# Edits to a minibinder against MraZ

The target is the cell division/cell wall cluster transcriptional repressor MraZ from Mycoplasmopsis felis.

Target sequence: MVNLSEWLMIKIELLLPTVFKEALGQSIVITLGFDGNAEIRSFKDFEKYKENIENQSRFKAETRLLSRFIFGNSYEVKIDSVGRFNIPKIIIDKLTIQKEISFIGVGNLVEIWSKERLDELDSNISLTDIVTIAQKVS

Starting binder: QDFYGYKATQTFDLNDDGSLTVSAKFNLPEDREDIREYADALAEEHDADVEFDKEGDNSIVFTLRAR

Predicted starting complex, target first:
């Protein structure tokens, strides 16, 4: 009998929703986000993201730290004809994904979350917090 | 292309008998055909039988059992 816990620990194949598959293409880049999540971009959009970071001065410590974080936690992944892709084990570990994985479209990128962690985060944020944030970014 | 408002969830449950139940809850009805293809591809890759336990408008639950 094949032990499915070994299957899950070695290789996890997710289905990319149809709407994302058509826009993202056959190669995607998964990067760690800033919120305990991950971000999915098309290879083309990741090249733009990378370029924006690389245009910053390398003499600034903040630029080097950000570059190390993003590029040291970026993984190019292929999507097969069915829409499957392997999520890297390290992404599973860093996101603390147990068994539930959520994809959320956020503008021009897709976020990956542990659903359990996302639900906890959403339950703890107040409307006052959102109003304050909206005022800061406007 | 902008992806505002789209959510999807996949859940992987290992059963006591060693089978794996997968729940795919996607927002759009056209995802159902892709979910069926995904289930069949997983079964083929892992030499397993697939049983489709539940199908809704935007969700499918299936179970993989090793042969």
């Amino acid at each position: 009998m094949v032990n499915l816990s070994e299957w899950l620990m070695i290789k996890i194949e997710l289905l990319l929703p149809t709407v994302f598959k058509e826009a993202l293409g056959q190669s995607i880049v998964i990067t760690l986000g800033f919120d305990g999540n991950a971000e999915i971009r098309s290879f083309k959009d990741f090249e733009k993201y990378k370029e924006n970071i690389e245009n910053q001065s390398r003499f600034k410590a903040e630029t080097r730290l950000l570059s190390r974080f993003i590029f040291g936690n970026s993984y190019e992944v292929k999507i097969d004809s069915v829409g499957r892709f392997n999520i890297p084990k390290i992404i599973i570990d860093k996101l603390t994904i147990q068994k539930e994985i959520s994809f959320i479209g956020v503008g021009n990128l897709v976020e990956i979350w542990s659903k359990e962690r996302l639900d906890e985060l959403d339950s703890n944020i107040s409307l006052t917090d959102i109003v304050t944030i909206a005022q800061k970014v406007s | 292309q902008d992806f505002y408002g789209y959510k999807a969830t996949q859940t992987f449950d290992l059963n006591d008998d060693g089978s794996l139940t997968v729940s795919a809850k996607f927002n759009l009805p056209e995802d159902r055909e892709d979910i069926r293809e995904y289930a069949d591809a997983l079964a083929e890759e892992h030499d397993a039988d697939v049983e489709f336990d539940k199908e809704g408008d935007n969700s499918i639950v299936f179970t993989l059992r090793a042969r």

Every structure and outcome here reflects a computer model's picture of the interface, not a laboratory measurement.

Step 1. The edit is threonine 11 to arginine, in the binder's first strand, where the threonine rests against the target's Glu100. Should it be adopted, the target is predicted to be held more tightly. Arg11 forms a salt bridge with Glu100 and lies along the target's Lys99. The new charge pair probably outweighs repulsion from the lysine, and the variant becomes the working design.

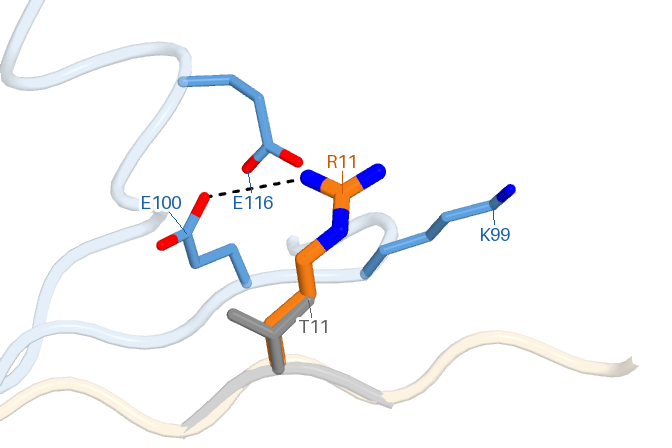
Threonine 11 to arginine near Lys99, Glu100 and Glu116, with the old side chain gray, the new one orange and target residues blue. Here and below, any dashes link polar atoms that lie close in one sampled model; some don't hold up in repeat predictions, and the text doesn't count them.

Step 2. Two edits fall in the binder's fourth strand: leucine 64 to tyrosine and alanine 66 to proline. Both old residues only graze the target's Leu4. With these installed, the binder is expected to prove inferior. Pro66 meets the target's Trp7 and Tyr64 brushes it, while binder Ala41 loses the target's Val82 and Arg84. Proline may distort the strand, but either edit could be responsible, and both are dropped.

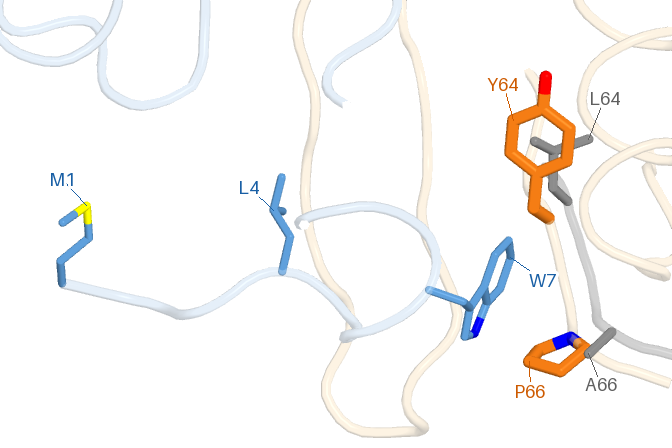
Leucine 64 to tyrosine and alanine 66 to proline, with target Met1, Leu4 and Trp7.

Step 3. Arginine 11 to asparagine comes with leucine 42 to serine. The arginine pairs with the target's Glu100, and the leucine, in the binder's helix, leans on the target's Glu13. In predicted binding, the advantage goes to the working design. Asn11 still touches Glu100, and Ser42 hydrogen-bonds to the target's Arg84. Losing the salt bridge is a plausible cost, though the serine may contribute too.

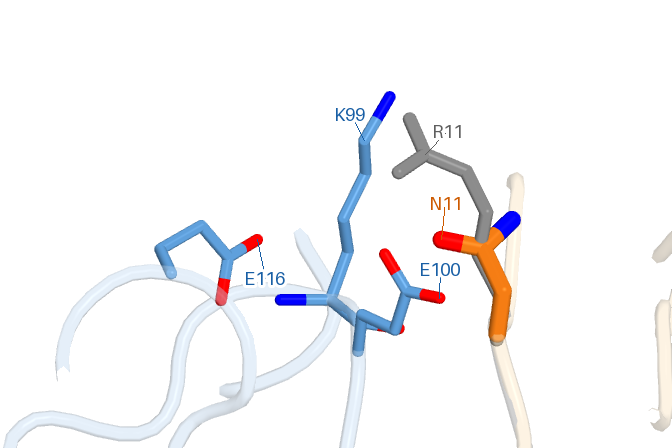
Arginine 11 to asparagine, with target Lys99, Glu100 and Glu116.

Step 4. The edit is tyrosine 38 to arginine. This helix residue lies against the target's Leu14, Leu15 and Arg84 and hydrogen-bonds to the backbone of Glu13. Against the working design, the edit likely loses on predicted binding. Arg38 keeps Leu14 and bonds to the backbone of the target's Leu16, but gives up the rest, and binder Gln10, Phe12 and Ile35 also lose contacts. A flexible, charged chain seems a poor substitute for the ring, so tyrosine stays.

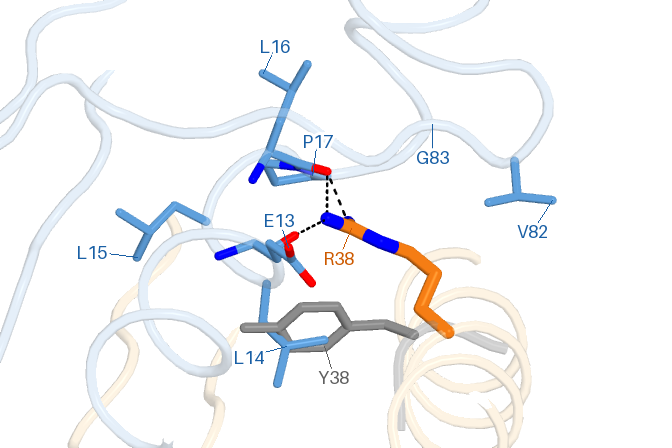
Tyrosine 38 to arginine, with target Glu13, Leu14, Leu15 and Leu16.

Step 5. The binder's helix receives aspartate 34 to asparagine and leucine 42 to isoleucine. The aspartate has a hydrogen bond to the target's Thr18 and a salt bridge with Lys21, while the leucine touches Glu13. Set against the working design, the variant is indistinguishable in computed binding. Asn34 contacts the target's Leu15 and hydrogen-bonds to Lys21 and the Leu16 backbone, and Ile42 shifts to Trp7. Gains may offset losses, and neither edit is kept.

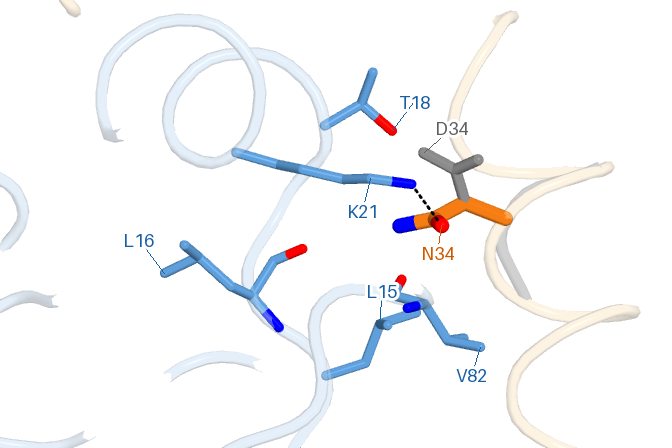
Aspartate 34 to asparagine, with target Leu15, Leu16, Thr18 and Lys21.

Step 6. Phenylalanine 3 to leucine is paired with aspartate 34 to alanine. The phenylalanine, in the binder's opening loop, covers the target's Val19, Phe20, Gly105, Asn108, Leu109 and Val110, and the aspartate engages Thr18 and Lys21. With this pair, predicted binding gets better. Leu3 sits against the target's Phe20, Ala23, Gly105 and Asn108 and preserves a backbone hydrogen bond with Gly107, while Ala34 hardly reaches the target. Contacts alone do not explain the gain, and neither edit can be credited separately. Both enter the working design.

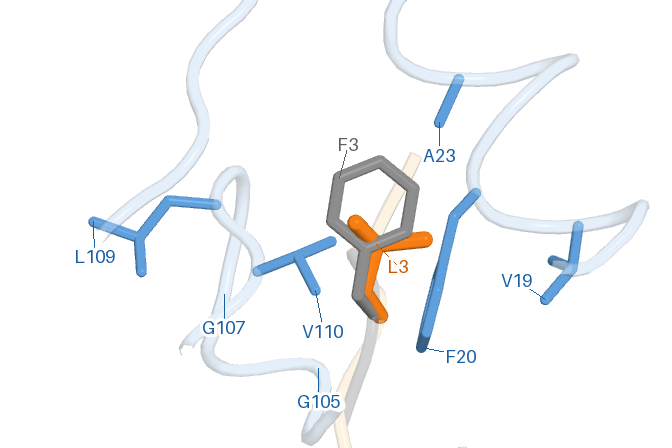
Phenylalanine 3 to leucine, with target Val19, Phe20, Ala23, Gly105 and Gly107.

Step 7. The edit is alanine 8 to methionine, in the first strand. The alanine touches the target's Pro17 and pairs with Phe103 through the backbone. Should it be adopted, the model expects a tighter hold on the target. Met8 retains both interactions and extends to the target's Leu15. The longer nonpolar chain probably fills space that alanine leaves empty, and it is carried forward.

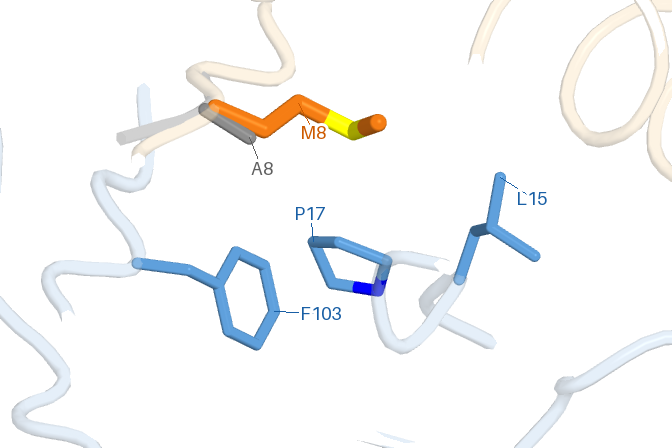
Alanine 8 to methionine, with target Leu15, Pro17 and Phe103.

Step 8. Tyrosine 4 to serine alters a loop residue lying over the target's Val106 and Gly107. With serine installed, the binder is predicted to be equivalent. Ser4 trades that packing for a hydrogen bond to the Gly107 backbone, which suggests the ring is dispensable. The working design keeps tyrosine.

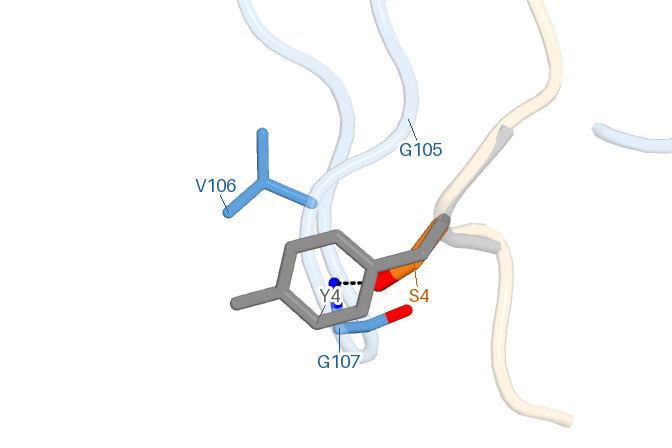
Tyrosine 4 to serine, with target Gly105, Val106 and Gly107.

Step 9. The edits are leucine 14 to proline, ending the first strand, and lysine 25 to arginine, in the second. The leucine touches the target's Ser5, while the lysine has no lasting partner on the target. The computed binding comparison is a tie. Pro14 keeps Ser5, Arg25 likewise finds no partner, and binder Gly18 gains backbone hydrogen bonds with the target's Leu4 and Ser5. These apparently bring no net benefit, and the edits are set aside.

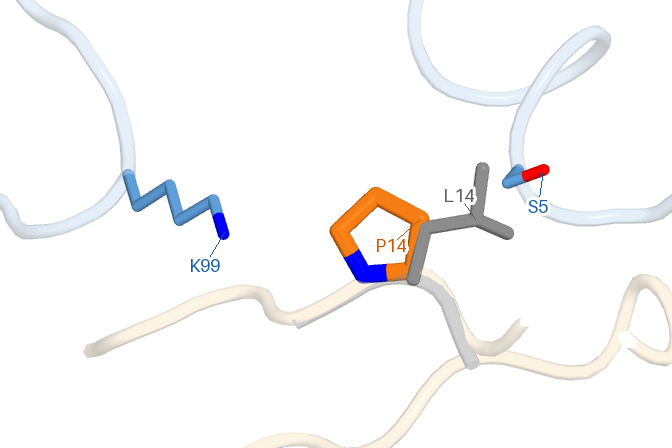
Leucine 14 to proline, with target Ser5 and Lys99.

Step 10. Leucine 3 to tyrosine accompanies histidine 46 to threonine. The leucine meets the target's Phe20, Ala23 and Gly105. The histidine, in the helix, contacts the target's Leu4 and Trp7 and hydrogen-bonds to Glu13. Against the working design, the pair likely ties on predicted binding. Tyr3 covers much the same patch as the original phenylalanine, and Thr46 touches the target's Val2, Leu4 and Trp7 without the hydrogen bond. The effects may be small or may cancel, and neither edit is retained.

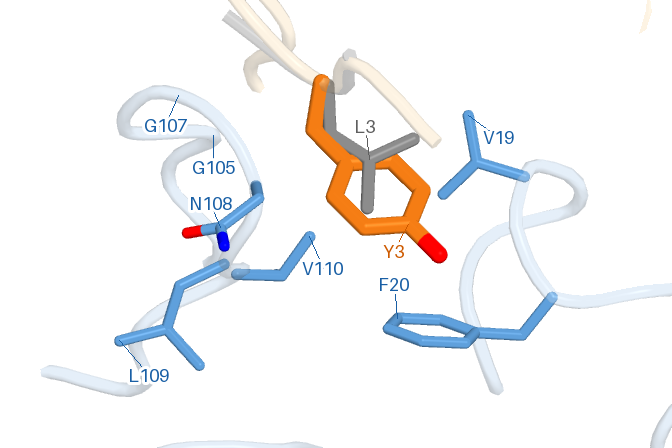
Leucine 3 to tyrosine, with target Val19, Phe20, Leu109 and Val110.

Step 11. The edit is leucine 14 to phenylalanine, where the binder borders the target's Ser5. Set beside the working design, the variant shows comparable modelled binding. Phe14 also reaches the target's Leu8, but extra bulk at this edge seems to earn little. Leucine remains.

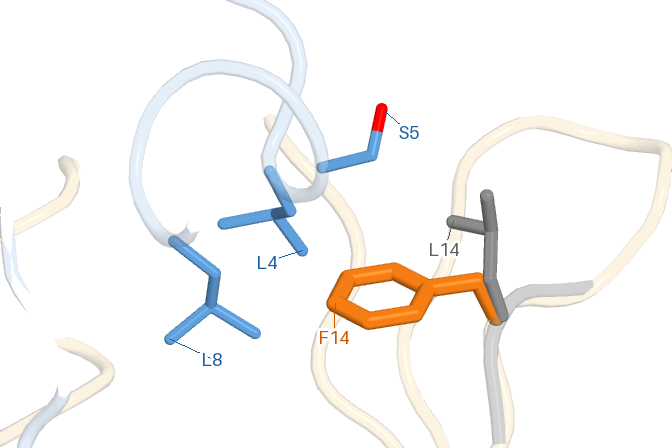
Leucine 14 to phenylalanine, with target Leu4, Ser5 and Leu8.

Step 12. Leucine 14 to proline is now made alone, again next to the target's Ser5. Predicted binding stays where it was. Pro14 contacts the target's Ser5 and Leu8, so the position appears to accept nonpolar residues of quite different shapes. The working design is unchanged.

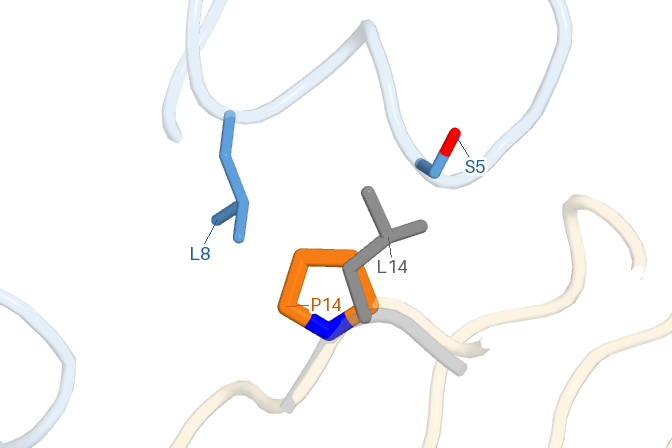
Leucine 14 to proline, with target Ser5 and Leu8.

Step 13. Isoleucine 35 to alanine shortens a helix residue that only skims the target's Leu15. Should it be adopted, the target is expected to be held about equally tightly. Ala35 is similarly marginal, so there was probably little contact to lose. The edit is not kept.

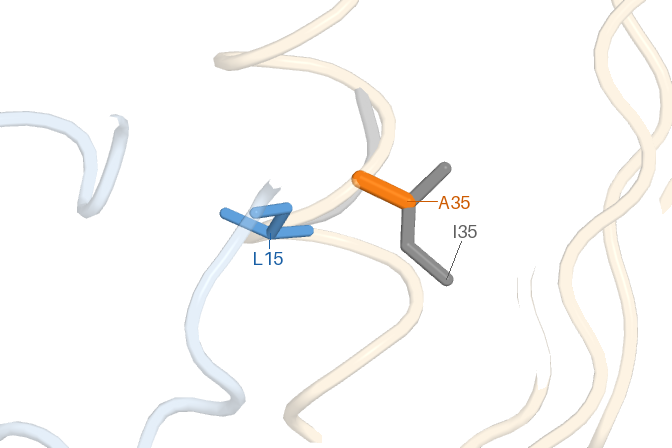
Isoleucine 35 to alanine, with target Leu15.

Step 14. The edit is histidine 46 to asparagine, replacing the binder's link to the target's Leu4, Trp7 and Glu13. With it installed, the binder comes out equivalent in the prediction. Asn46 retains only Trp7, which implies that the Glu13 hydrogen bond matters little. Histidine stays.

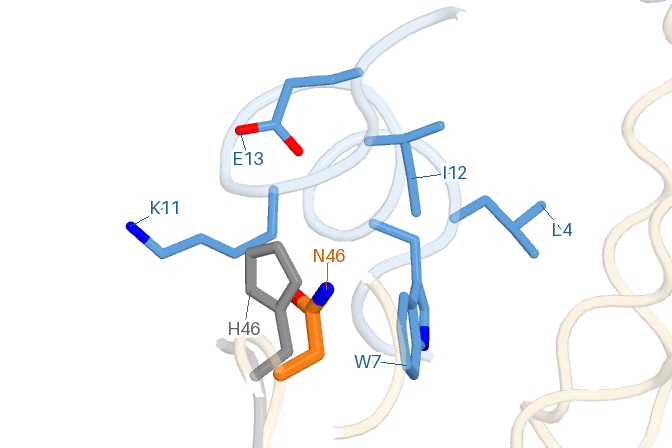
Histidine 46 to asparagine, with target Leu4, Trp7 and Glu13.

Step 15. Alanine 66 to lysine changes a fourth-strand residue that now touches the target's Met1. In modelled binding, neither design has the advantage. Lys66 lies against the target's Trp7 and bonds to the Glu6 backbone, while binder Leu14 loses the target's Ser5 and binder His46 loses its bond to Glu13. The exchange appears even, and alanine is retained.

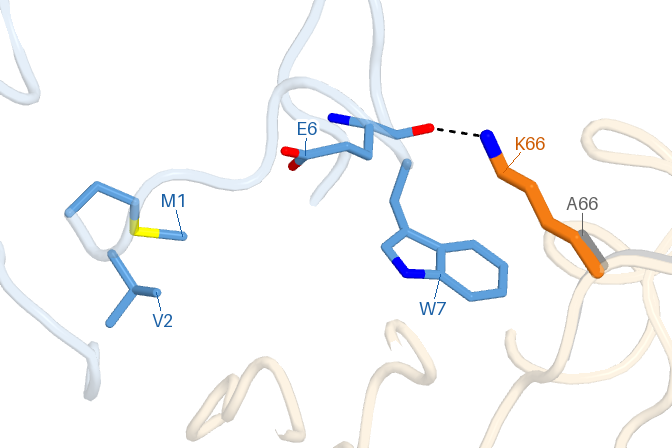
Alanine 66 to lysine, with target Met1, Glu6 and Trp7.

Step 16. Tyrosine 38 to arginine is tried in the current working design, where the tyrosine still engages the target's Glu13, Leu14, Leu15 and Arg84. The edit is predicted to lose on binding by a wide margin. Arg38 touches Leu15 and Arg84 but loses Leu14 and the Glu13 backbone bond, and binder Glu45 loses its salt bridge with the target's Lys11. As in step 4, losing the ring and its hydrogen bond is the likely cause, perhaps worsened here by a positive charge beside Arg84. The edit is dropped.

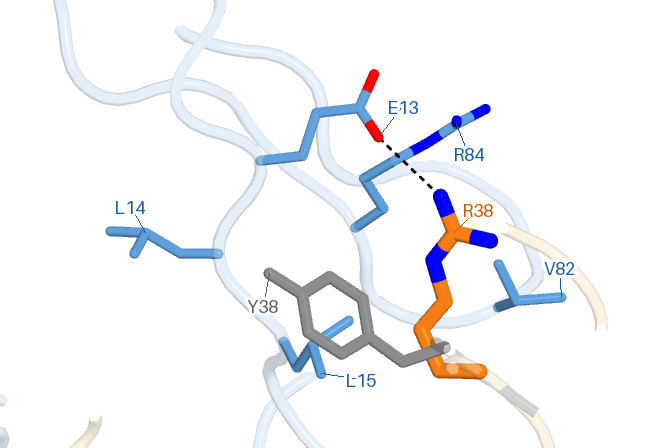
Tyrosine 38 to arginine, with target Glu13, Leu14, Leu15 and Arg84.

The best design is the one reached in step 7, combining phenylalanine 3 to leucine, alanine 8 to methionine, threonine 11 to arginine and aspartate 34 to alanine. It is predicted to bind far better than the starting design, and its interface is modelled with confidence.

Final binder: QDLYGYKMTQRFDLNDDGSLTVSAKFNLPEDREAIREYADALAEEHDADVEFDKEGDNSIVFTLRAR

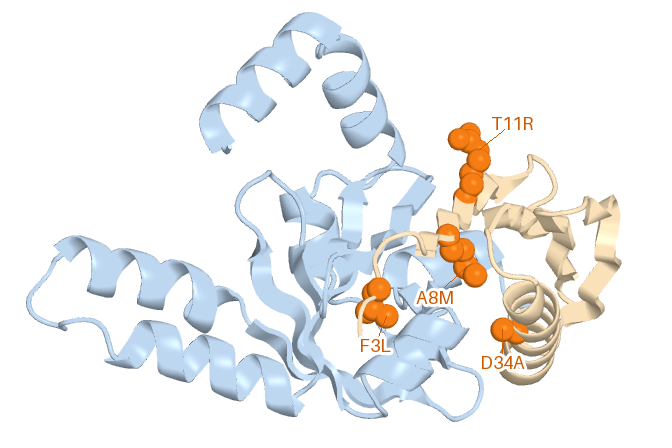
The final complex, with the target pale blue, the binder pale orange and the side chains that differ from the start as orange spheres.

For this target, the predictions favor a binder whose opening loop and first strand pair with the target's backbone from Lys99 to Gly107. Along that strand, binder position 8 suits a long nonpolar side chain reaching the target's Leu15 and Pro17, and position 11 suits an arginine facing Glu100. Position 3 accommodates leucine or an aromatic ring beside the target's Phe20, with leucine favored in combination with alanine at 34. In the helix, the predictions favor tyrosine at 38, covering the target's Leu14 and Leu15 and bonding to the Glu13 backbone. Binder Asp13 and Glu45 supply salt bridges, though neither is tested by an edit. Positions 4, 14, 35 and 46 tolerate the replacements tried, without predicted gain. The changes to avoid are arginine at 38 and, at least as pairs, asparagine 11 with serine 42 and tyrosine 64 with proline 66.